Designing a minibinder against a Streptomyces polyketide cyclase

The target is a polyketide cyclase from Streptomyces, possibly a single domain of it: MARRLRPVGLDFTQIAPVCLVFAREVAAPPKTVFRALAEDVGGWSEWFGAVTSARPVEDGAGREVRLKGGTRFRETVVVAKPAEVYAYRVDETNAPGMSALLEEWRLTPAGTGTRVQWTFAADGPAVFRFVVNLGRAGLGRAFRDAVTSLDRRLAATRA

The starting minibinder is: PPSDDDLDEYYRNRGIEYFPPDDDGGSSSDDQAFAVYLFFQLLAAAASNDPEAVPRALRDYLRAL

A model of the two together, with the target as the first chain:
């Protein structure tokens, strides 16, 4: 059953009861990474293996994302600062237990490349928060492999 | 430029899980999708009224790591 979540803003990355943060460097410069994240939303399914489909809605102000296994999200983009920050909150989901979710992608220069930082900020009942903390390793693995795939995809378009 | 050891310490002190450039993990795209799938199955088990669902989902998740 799809549920409406509590709307949150970017400050949620600092106040959320659960905050998982991951980082990895890629070769592409920050603006190239940002375009892949924010301007090519449909392309997420090509590099983020868990994503079966993603599409922009409301001219990019929102997103509709589906994951393997049937989880789906309706999202609102809360920040889109080119080459720096892309962040979106979840407005509706069929995922159980969560009451709020915001993801932030923060990009900083790393030599000629980019340090990509992904923050998973969430709220829910105590058992949900416990399960998300158990899921840190799996979410981190998914991030590492997704960003590795993105790095290879972006390198191929520059060659 | 900071060394890999300096970066590891920096990220560890801030609670950030850092993946160095040479850590590709050997994972496939199927492995990525499977870990996320099992995470959401664990969430579903935790929300259920079945006391055996969480142990089963947790075992499946840990085996996939």
């Amino acid at each position: 059953m799809a549920r409406r979540l509590r709307p949150v803003g970017l400050d949620f990355t600092q106040i959320a009861p659960v905050c998982l943060v991951f980082a990895r460097e890629v070769a592409a410069p920050p603006k190239t990474v940002f375009r892949a994240l924010a301007e090519d939303v449909g392309g997420w399914s090509e590099w983020f293996g868990a994503v079966t489909s993603a599409r922009p809605v409301e001219d990019g102000a929102g997103r509709e994302v589906r994951l393997k296994g049937g989880t789906r999200f309706r999202e609102t983009v809360v920040v889109a600062k080119p080459a720096e920050v892309y962040a979106y909150r979840v407005d509706e989901t069929n995922a159980p237990g969560m009451s709020a979710l915001l993801e932030e992608w923060r990009l900083t220069p790393a030599g000629t490349g980019t340090r990509v930082q992904w923050t998973f900020a969430a709220d829910g009942p105590a058992v949900f928060r416990f399960v998300v903390n158990l899921g840190r390793a799996g979410l981190g693995r998914a991030f590492r492999d997704a960003v590795t795939s993105l790095d290879r995809r972006l390198a191929a378009t520059r060659a | 430029p900071p060394s890999d050891d300096d970066l590891d310490e920096y990220y560890r002190n801030r609670g950030i899980e850092y993946f160095p450039p040479d850590d590709d993990g050997g994972s496939s795209s199927d492995d990525q999708a499977f870990a996320v799938y099992l995470f959401f199955q664990l969430l579903a088990a935790a929300a259920s009224n079945d006391p055996e669902a969480v142990p089963r989902a947790l075992r499946d998740y840990l085996r996939a790591l």

Every structure and outcome here is a model's prediction, and none has been checked by experiment.

Trial 1 makes Phe19→Met + Leu43→Tyr in the binder, and the modelled interaction gets weaker. Phe19, on the binder's strand, lies against the target's Phe22, Arg24, Gly140, Phe143 and Arg144, while Leu43, on its second helix, meets the target's Phe128 and Val131. The variant cannot be placed reliably. Losing a flat ring at one site or adding a bulky polar one at the other could be responsible. The starting design remains the incumbent, the best so far.

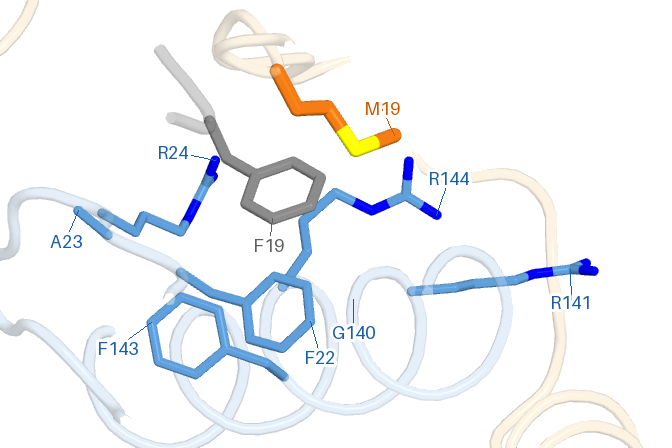
Phe19→Met near the target's Phe22, Arg24 and Phe143, with the old side chain gray, the new one orange and target residues blue. These views use one predicted model apiece and draw its polar contacts as dashes; some don't hold up in repeat predictions, and the text doesn't count them.

Trial 2, Ser29→Lys + Val54→Phe, is predicted to strengthen binding. Val54, on the third helix, had no lasting contact, but the larger phenylalanine reaches the target's Val131. Ser29 only grazed the target's Gly49, and the lysine finds no steady partner. The added hydrophobic contact is the likelier explanation, though it is not tested alone. Both mutations enter the incumbent.

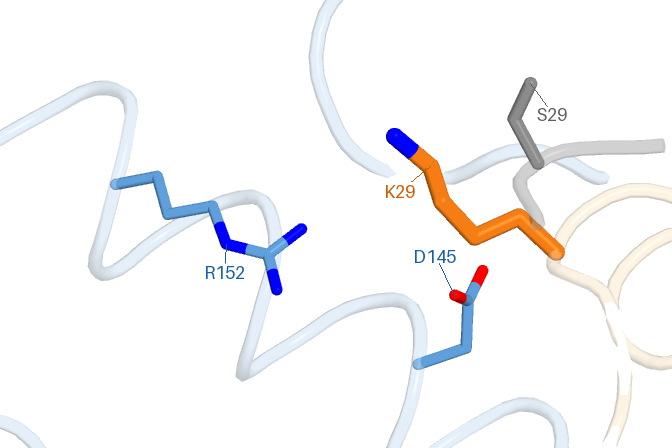
Ser29→Lys, with the target's Asp145 and Arg152.

In trial 3, Ile16→Phe + Asp24→Gln + Ala33→Gln + Leu43→Glu makes the modelled interaction much weaker. Ile16 rested on the target's Val21 and Phe22, whereas positions 24 and 33 contributed little. No dependable complex emerges. A charge at 43, facing the target's oily Phe128 and Val131, is a natural suspect, and the set is dropped.

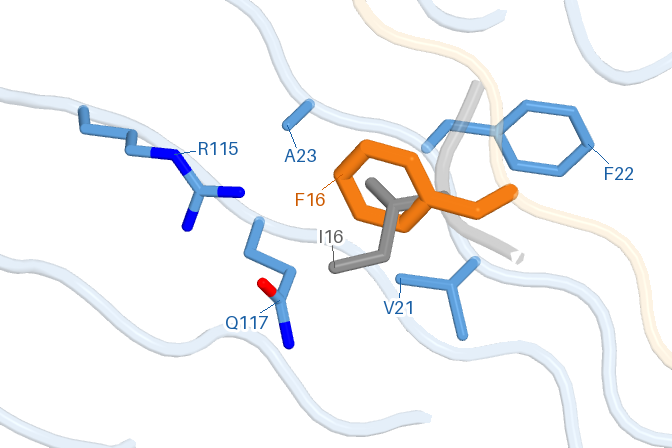
Ile16→Phe beside the target's Val21, Phe22 and Ala23.

Trial 4 brings Tyr61→His + Leu65→Arg, which is predicted to be harmful. Tyr61 lies along the target helix at Leu134, Gly135 and Gly138 and hydrogen-bonds to their backbone, and Leu65 covers the target's Ala137. The variant's placement is uncertain. Histidine may be too short for those bonds, and arginine may suit the small nonpolar patch poorly. Neither is kept.

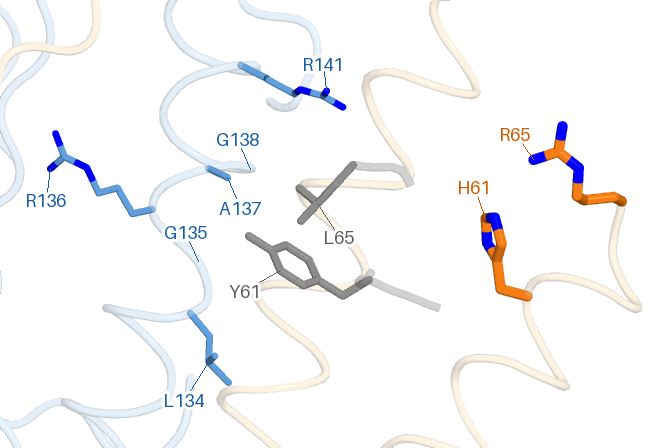
Tyr61→His + Leu65→Arg along the target's Leu134, Gly135, Ala137 and Gly138.

With Phe19→Leu + Pro21→Arg, trial 5 is predicted to weaken binding. The ring at 19 goes, and Pro21, whose backbone bonded to the target's Arg24, becomes a positive residue near that arginine. Either change might explain why no clear binding mode is found. The incumbent stands.

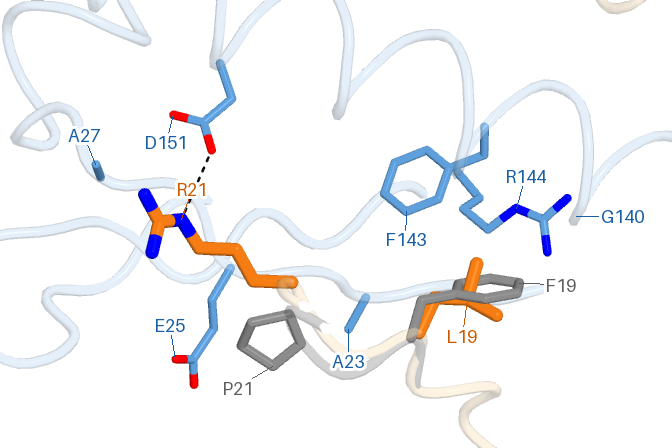
Phe19→Leu + Pro21→Arg, with the target's Ala23, Glu25, Phe143 and Arg144.

Trial 6 combines Tyr18→Ile + Asp23→Asn + Ser27→Gly + Leu43→Gly, and the modelled interaction weakens sharply. Tyr18 covered the target's Ala23, Asp23 formed a salt bridge with the target's Arg144, and Ser27 was marginal. Asparagine has no charge, and glycine at 43 removes a hydrophobic side chain while probably loosening the helix. The variant has no trustworthy position and is discarded.

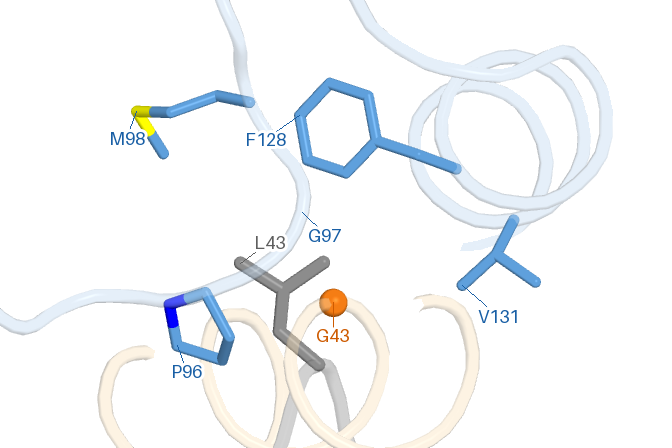
Leu43→Gly opposite the target's Phe128 and Val131.

Trial 7, Ile16→Val + Leu42→Asp + Leu58→Lys + Ala64→Gly, is predicted to be harmful. Valine shortens the side chain on the target's Val21 and Phe22, and aspartate puts a charge where Leu42 touched the target's Val131. Leu58 and Ala64 only brushed the target. Lost hydrophobic contact is a plausible cause, but the new arrangement is too uncertain to tell. The incumbent is unchanged.

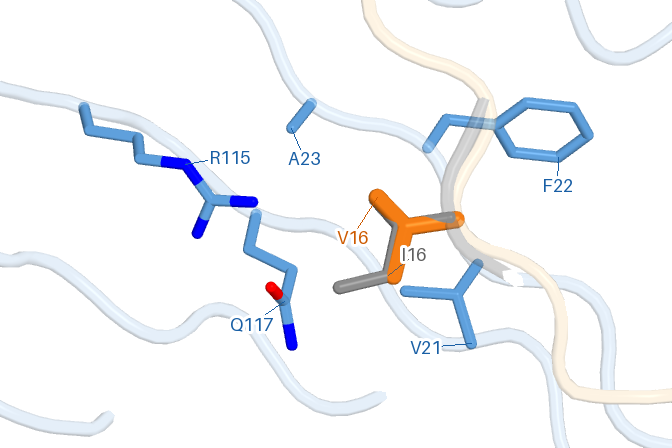
Ile16→Val next to the target's Val21 and Phe22.

The modelled interaction gets weaker in trial 8, with Pro20→Ile + Asp23→Leu. Both original residues made backbone hydrogen bonds to the target's Arg24, and Asp23 also paired with its Arg144. Leucine cannot form that salt bridge, and replacing proline may loosen the chain. The variant is not placed convincingly and is set aside.

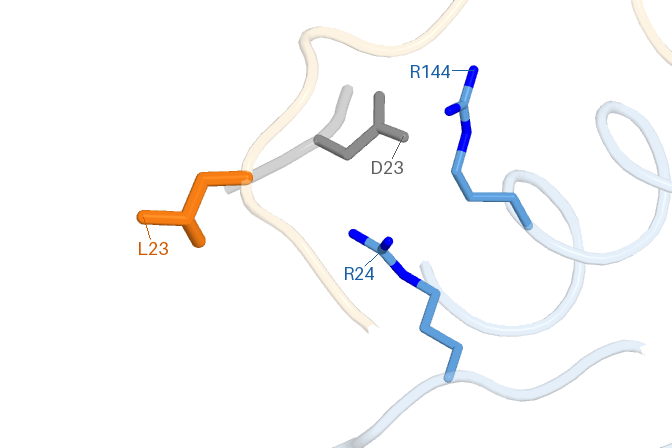
Pro20→Ile's companion mutation, Asp23→Leu, with the target's Arg24 and Arg144.

Trial 9 introduces Glu17→Lys + Asp24→Pro + Ser27→Gly + Leu38→Ala and is predicted to be helpful. Lys17 keeps the strand's backbone pairing with the target's Val21 and Ala23 but gives up a salt bridge to its Arg136. Pro24 and Gly27 only skim the surface, and position 38 still has no steady contact. Nearby, the binder's Gly26 gains a backbone bond to the target's Asp145, and its Lys29 now reaches the target's Ser45 and Gly49. A reshaped loop may outweigh the lost charge pair. All four mutations are carried forward.

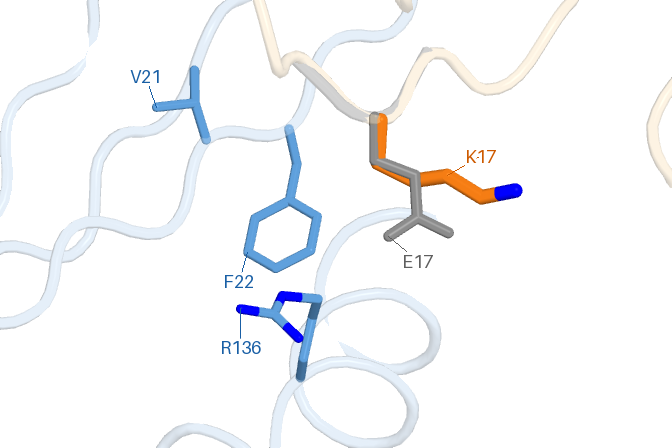
Glu17→Lys, with the target's Val21, Phe22 and Arg136.

For trial 10, Phe19→Tyr + Gly25→Asp + Phe40→Leu + Leu43→Phe, the prediction is much weaker binding. Phe40 sat among the target's Leu67, Thr71, Phe73 and Ala95, a space leucine may underfill. Positions 19 and 43 grow at their hydrophobic sites, and the loop's Gly25 acquires a charge close to the target's Asp145. With no reliable complex, the blame cannot be divided, and all are dropped.

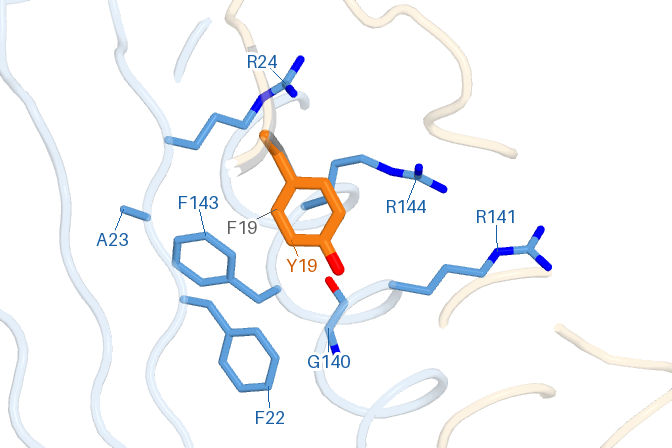
Phe19→Tyr among the target's Phe22, Arg24, Gly140 and Phe143.

Trial 11 tries Phe19→Leu + Pro20→Tyr + Leu43→Ile + Leu65→Tyr, and the modelled interaction becomes far weaker. The mutations alter the strand beside the target's Phe22 and Arg24, the helix against its Phe128, and the tail on its Ala137. The variant finds no settled position. These side chains are all fairly hydrophobic, which suggests that shape matters too. The incumbent stays.

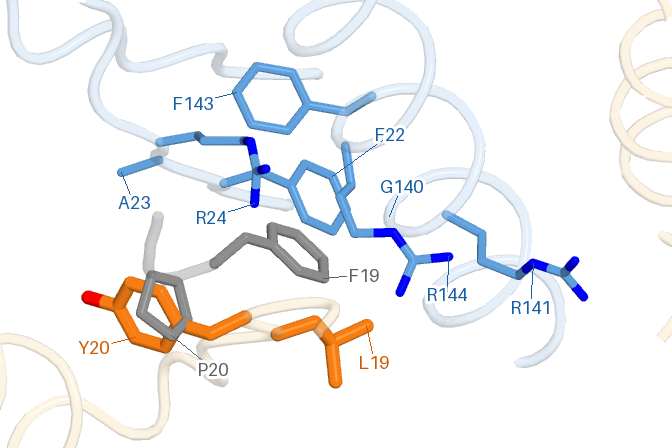
Phe19→Leu + Pro20→Tyr near the target's Phe22, Arg24 and Phe143.

Trial 12, Tyr11→Phe + Tyr18→Leu + Tyr37→Phe + Phe39→Asp, is predicted to be very harmful. Tyr11 was peripheral, while Tyr18 and Tyr37 touched the target's Ala23 and Gly69. Phe39 lay against the target's Val131, Val132, Gly135 and Leu139, where burying an aspartate should be costly. That remains an inference, since the variant's position is unresolved. Nothing is retained.

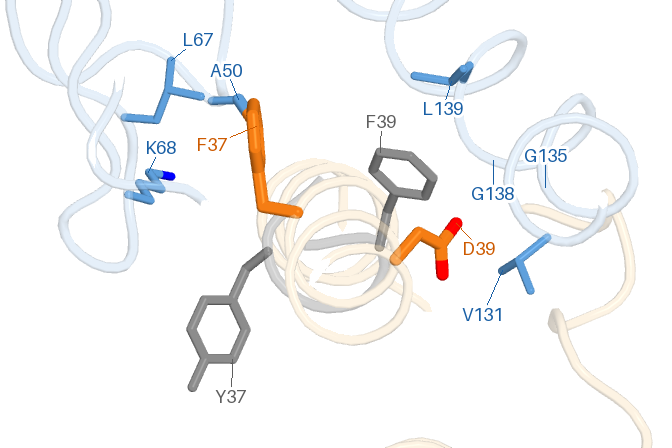
Tyr37→Phe + Phe39→Asp, with the target's Lys68, Val131, Gly135 and Leu139.

In trial 13, Ala35→Ile + Tyr37→Glu makes the modelled interaction much stronger. Ala35 scarcely reached the target's Gly138, and isoleucine now sits against it, using the room a glycine leaves. Glu37 keeps the contact with the target's Gly69 and adds its Lys68, where a negative charge may be welcome, although no salt bridge appears. Some contacts elsewhere fade, including the binder's Ala47 with the target's Pro96. The pair joins the incumbent and shares the credit.

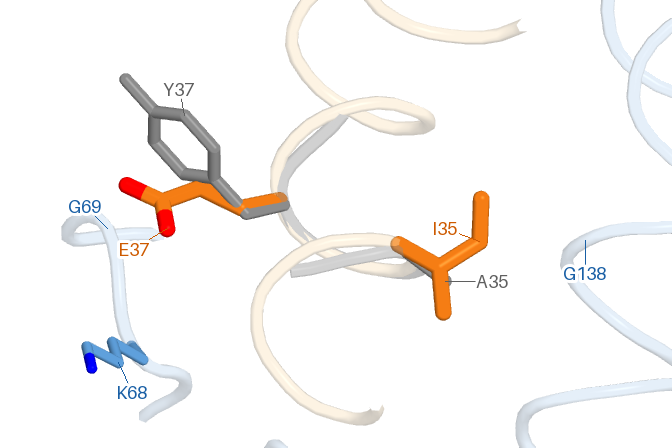
Ala35→Ile + Tyr37→Glu, with the target's Lys68, Gly69 and Gly138.

Trial 14 makes Asp4→Glu + Asn13→Lys + Pro21→Leu + Phe34→Arg, and is predicted to strengthen binding. Pro21 hardly met the target. Leu21 nestles against the target's Phe22, Gly140 and Phe143 and pairs with the backbone of its Ala23, using an amide hydrogen that proline lacks. This was Phe19's site, and Phe19 now lies by the target's Phe22 and Arg136, so the strand appears to have slid by two residues. On the first helix, Glu4 gains a salt bridge to the target's Arg115, despite lying near its like-charged Glu25, and the binder's Leu7 also meets that arginine. Positions 13 and 34 still have no steady partners. This becomes the incumbent.

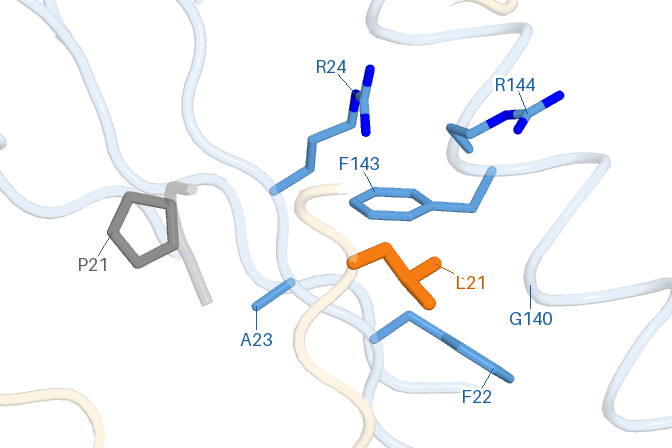
Pro21→Leu, with the target's Phe22, Ala23, Gly140 and Phe143.

Trial 15, Phe19→Asp + Glu37→Asp + Leu42→Tyr + Leu65→His, is predicted to weaken binding greatly. Aspartate at 19 could in principle pair with the target's Arg136, but it removes the ring from the target's Phe22. The other mutations alter contacts with the target's Gly69, Val131 and Ala137. No credible complex shows which matters most, and the set is rejected.

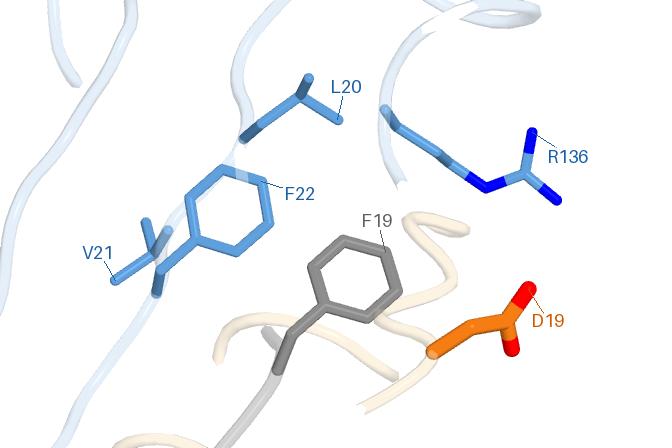
Phe19→Asp beside the target's Val21, Phe22 and Arg136.

Trial 16, Asp6→Glu + Arg12→Lys, is predicted to be harmless, leaving binding about the same. Both mutations conserve charge on the first helix, and neither position holds a contact before or after. Some polar contacts elsewhere are exchanged with no evident net effect. The incumbent is kept.

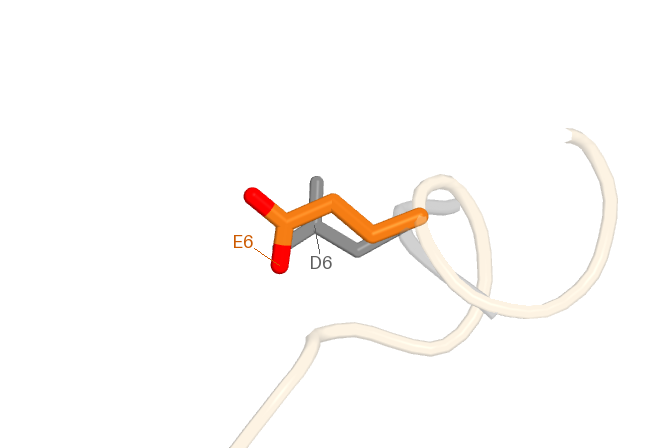
Asp6→Glu, with no target residue near enough to be drawn.

With Pro2→Glu + Leu7→Phe + Leu21→Arg + Ser28→Glu in trial 17, the modelled interaction gets much weaker. Arg21 forms a salt bridge with the target's Glu25 but abandons the hydrophobic site and backbone pairing of Leu21. Positions 2 and 7 lose hold of the target's Arg115, as does Glu4, and position 28 loses a faint contact. The binder's Ile16 returns to the target's Val21 and Phe22, suggesting that the strand slips back. The new charge pair seems poor compensation, and the variant is dropped.

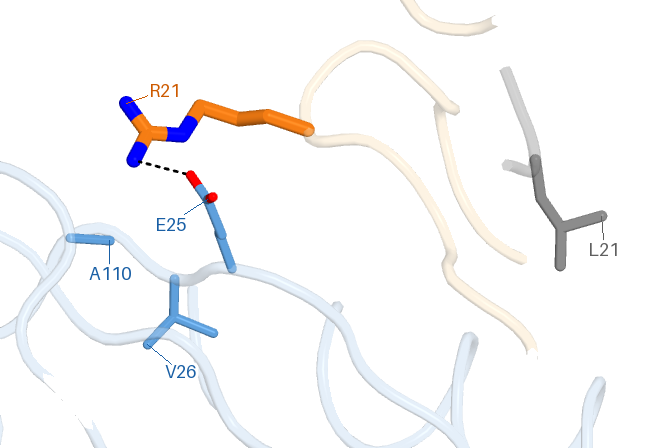
Leu21→Arg, with the target's Glu25 and Val26.

Trial 18 makes Leu7→Ala + Gly26→Thr, which is predicted to be harmful. Leu7 lay against the target's Arg115 and Gln117, while alanine only grazes the arginine. Thr26 keeps a backbone bond to the target's Arg152 and adds one to its Asp145, but the binder's Asp23 and Gly25 lose links to the target's Arg24. Thinner packing or a disturbed loop may outweigh the new contacts. The incumbent stands.

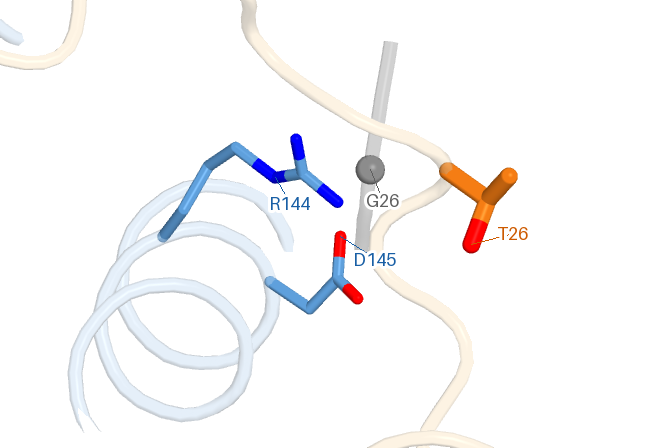
Gly26→Thr near the target's Arg144 and Asp145.

The best design overall comes from trial 14 and includes the mutations of trials 2, 9 and 13. Its interface is modelled with confidence, and it is predicted to bind much more strongly than the starting design.

Its sequence is: PPSEDDLDEYYRKRGIKYFPLDDPGGGSKDDQARIVEAFFQLLAAAASNDPEAFPRALRDYLRAL

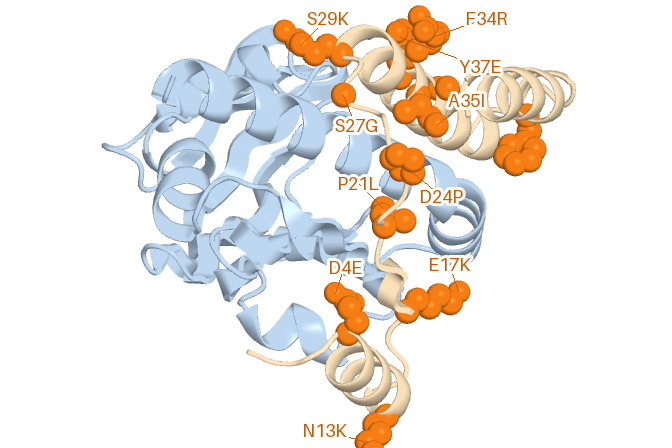
The final complex, with the target pale blue, the binder pale orange and side chains that differ from the start as orange spheres.

So what does this target want? The predictions favor a binder strand, around positions 17 to 21, that pairs with the backbone of the target's Val21 and Ala23. It carries an aromatic ring at 19 and a hydrophobic side chain in the site formed by the target's Phe22, Gly140 and Phe143, here Leu21. An aspartate at 23 meets the target's Arg24 and Arg144, followed by a glycine-rich loop that bonds through its backbone. On the first helix, Glu4 and Leu7 engage the target's Arg115.

The predictions also favor a hydrophobic face on the second helix: Ile35 on the target's Gly138, Phe39 by its Leu139, Phe40 by its Leu67 and Phe73, and Leu42 and Leu43 around its Val131 and Phe128. Glutamate suits position 37, near the target's Lys68. Phe54, Tyr61 and Leu65 extend the cover along the target helix from Val131 to Gly138.

The changes to avoid are charges on these hydrophobic sites, loss of the acid at 23, and replacement of Phe19 or Leu43, since every variant altering either is predicted to bind more weakly. Because mutations always came in groups, these preferences are inferences from combinations, and no single residue's contribution is isolated.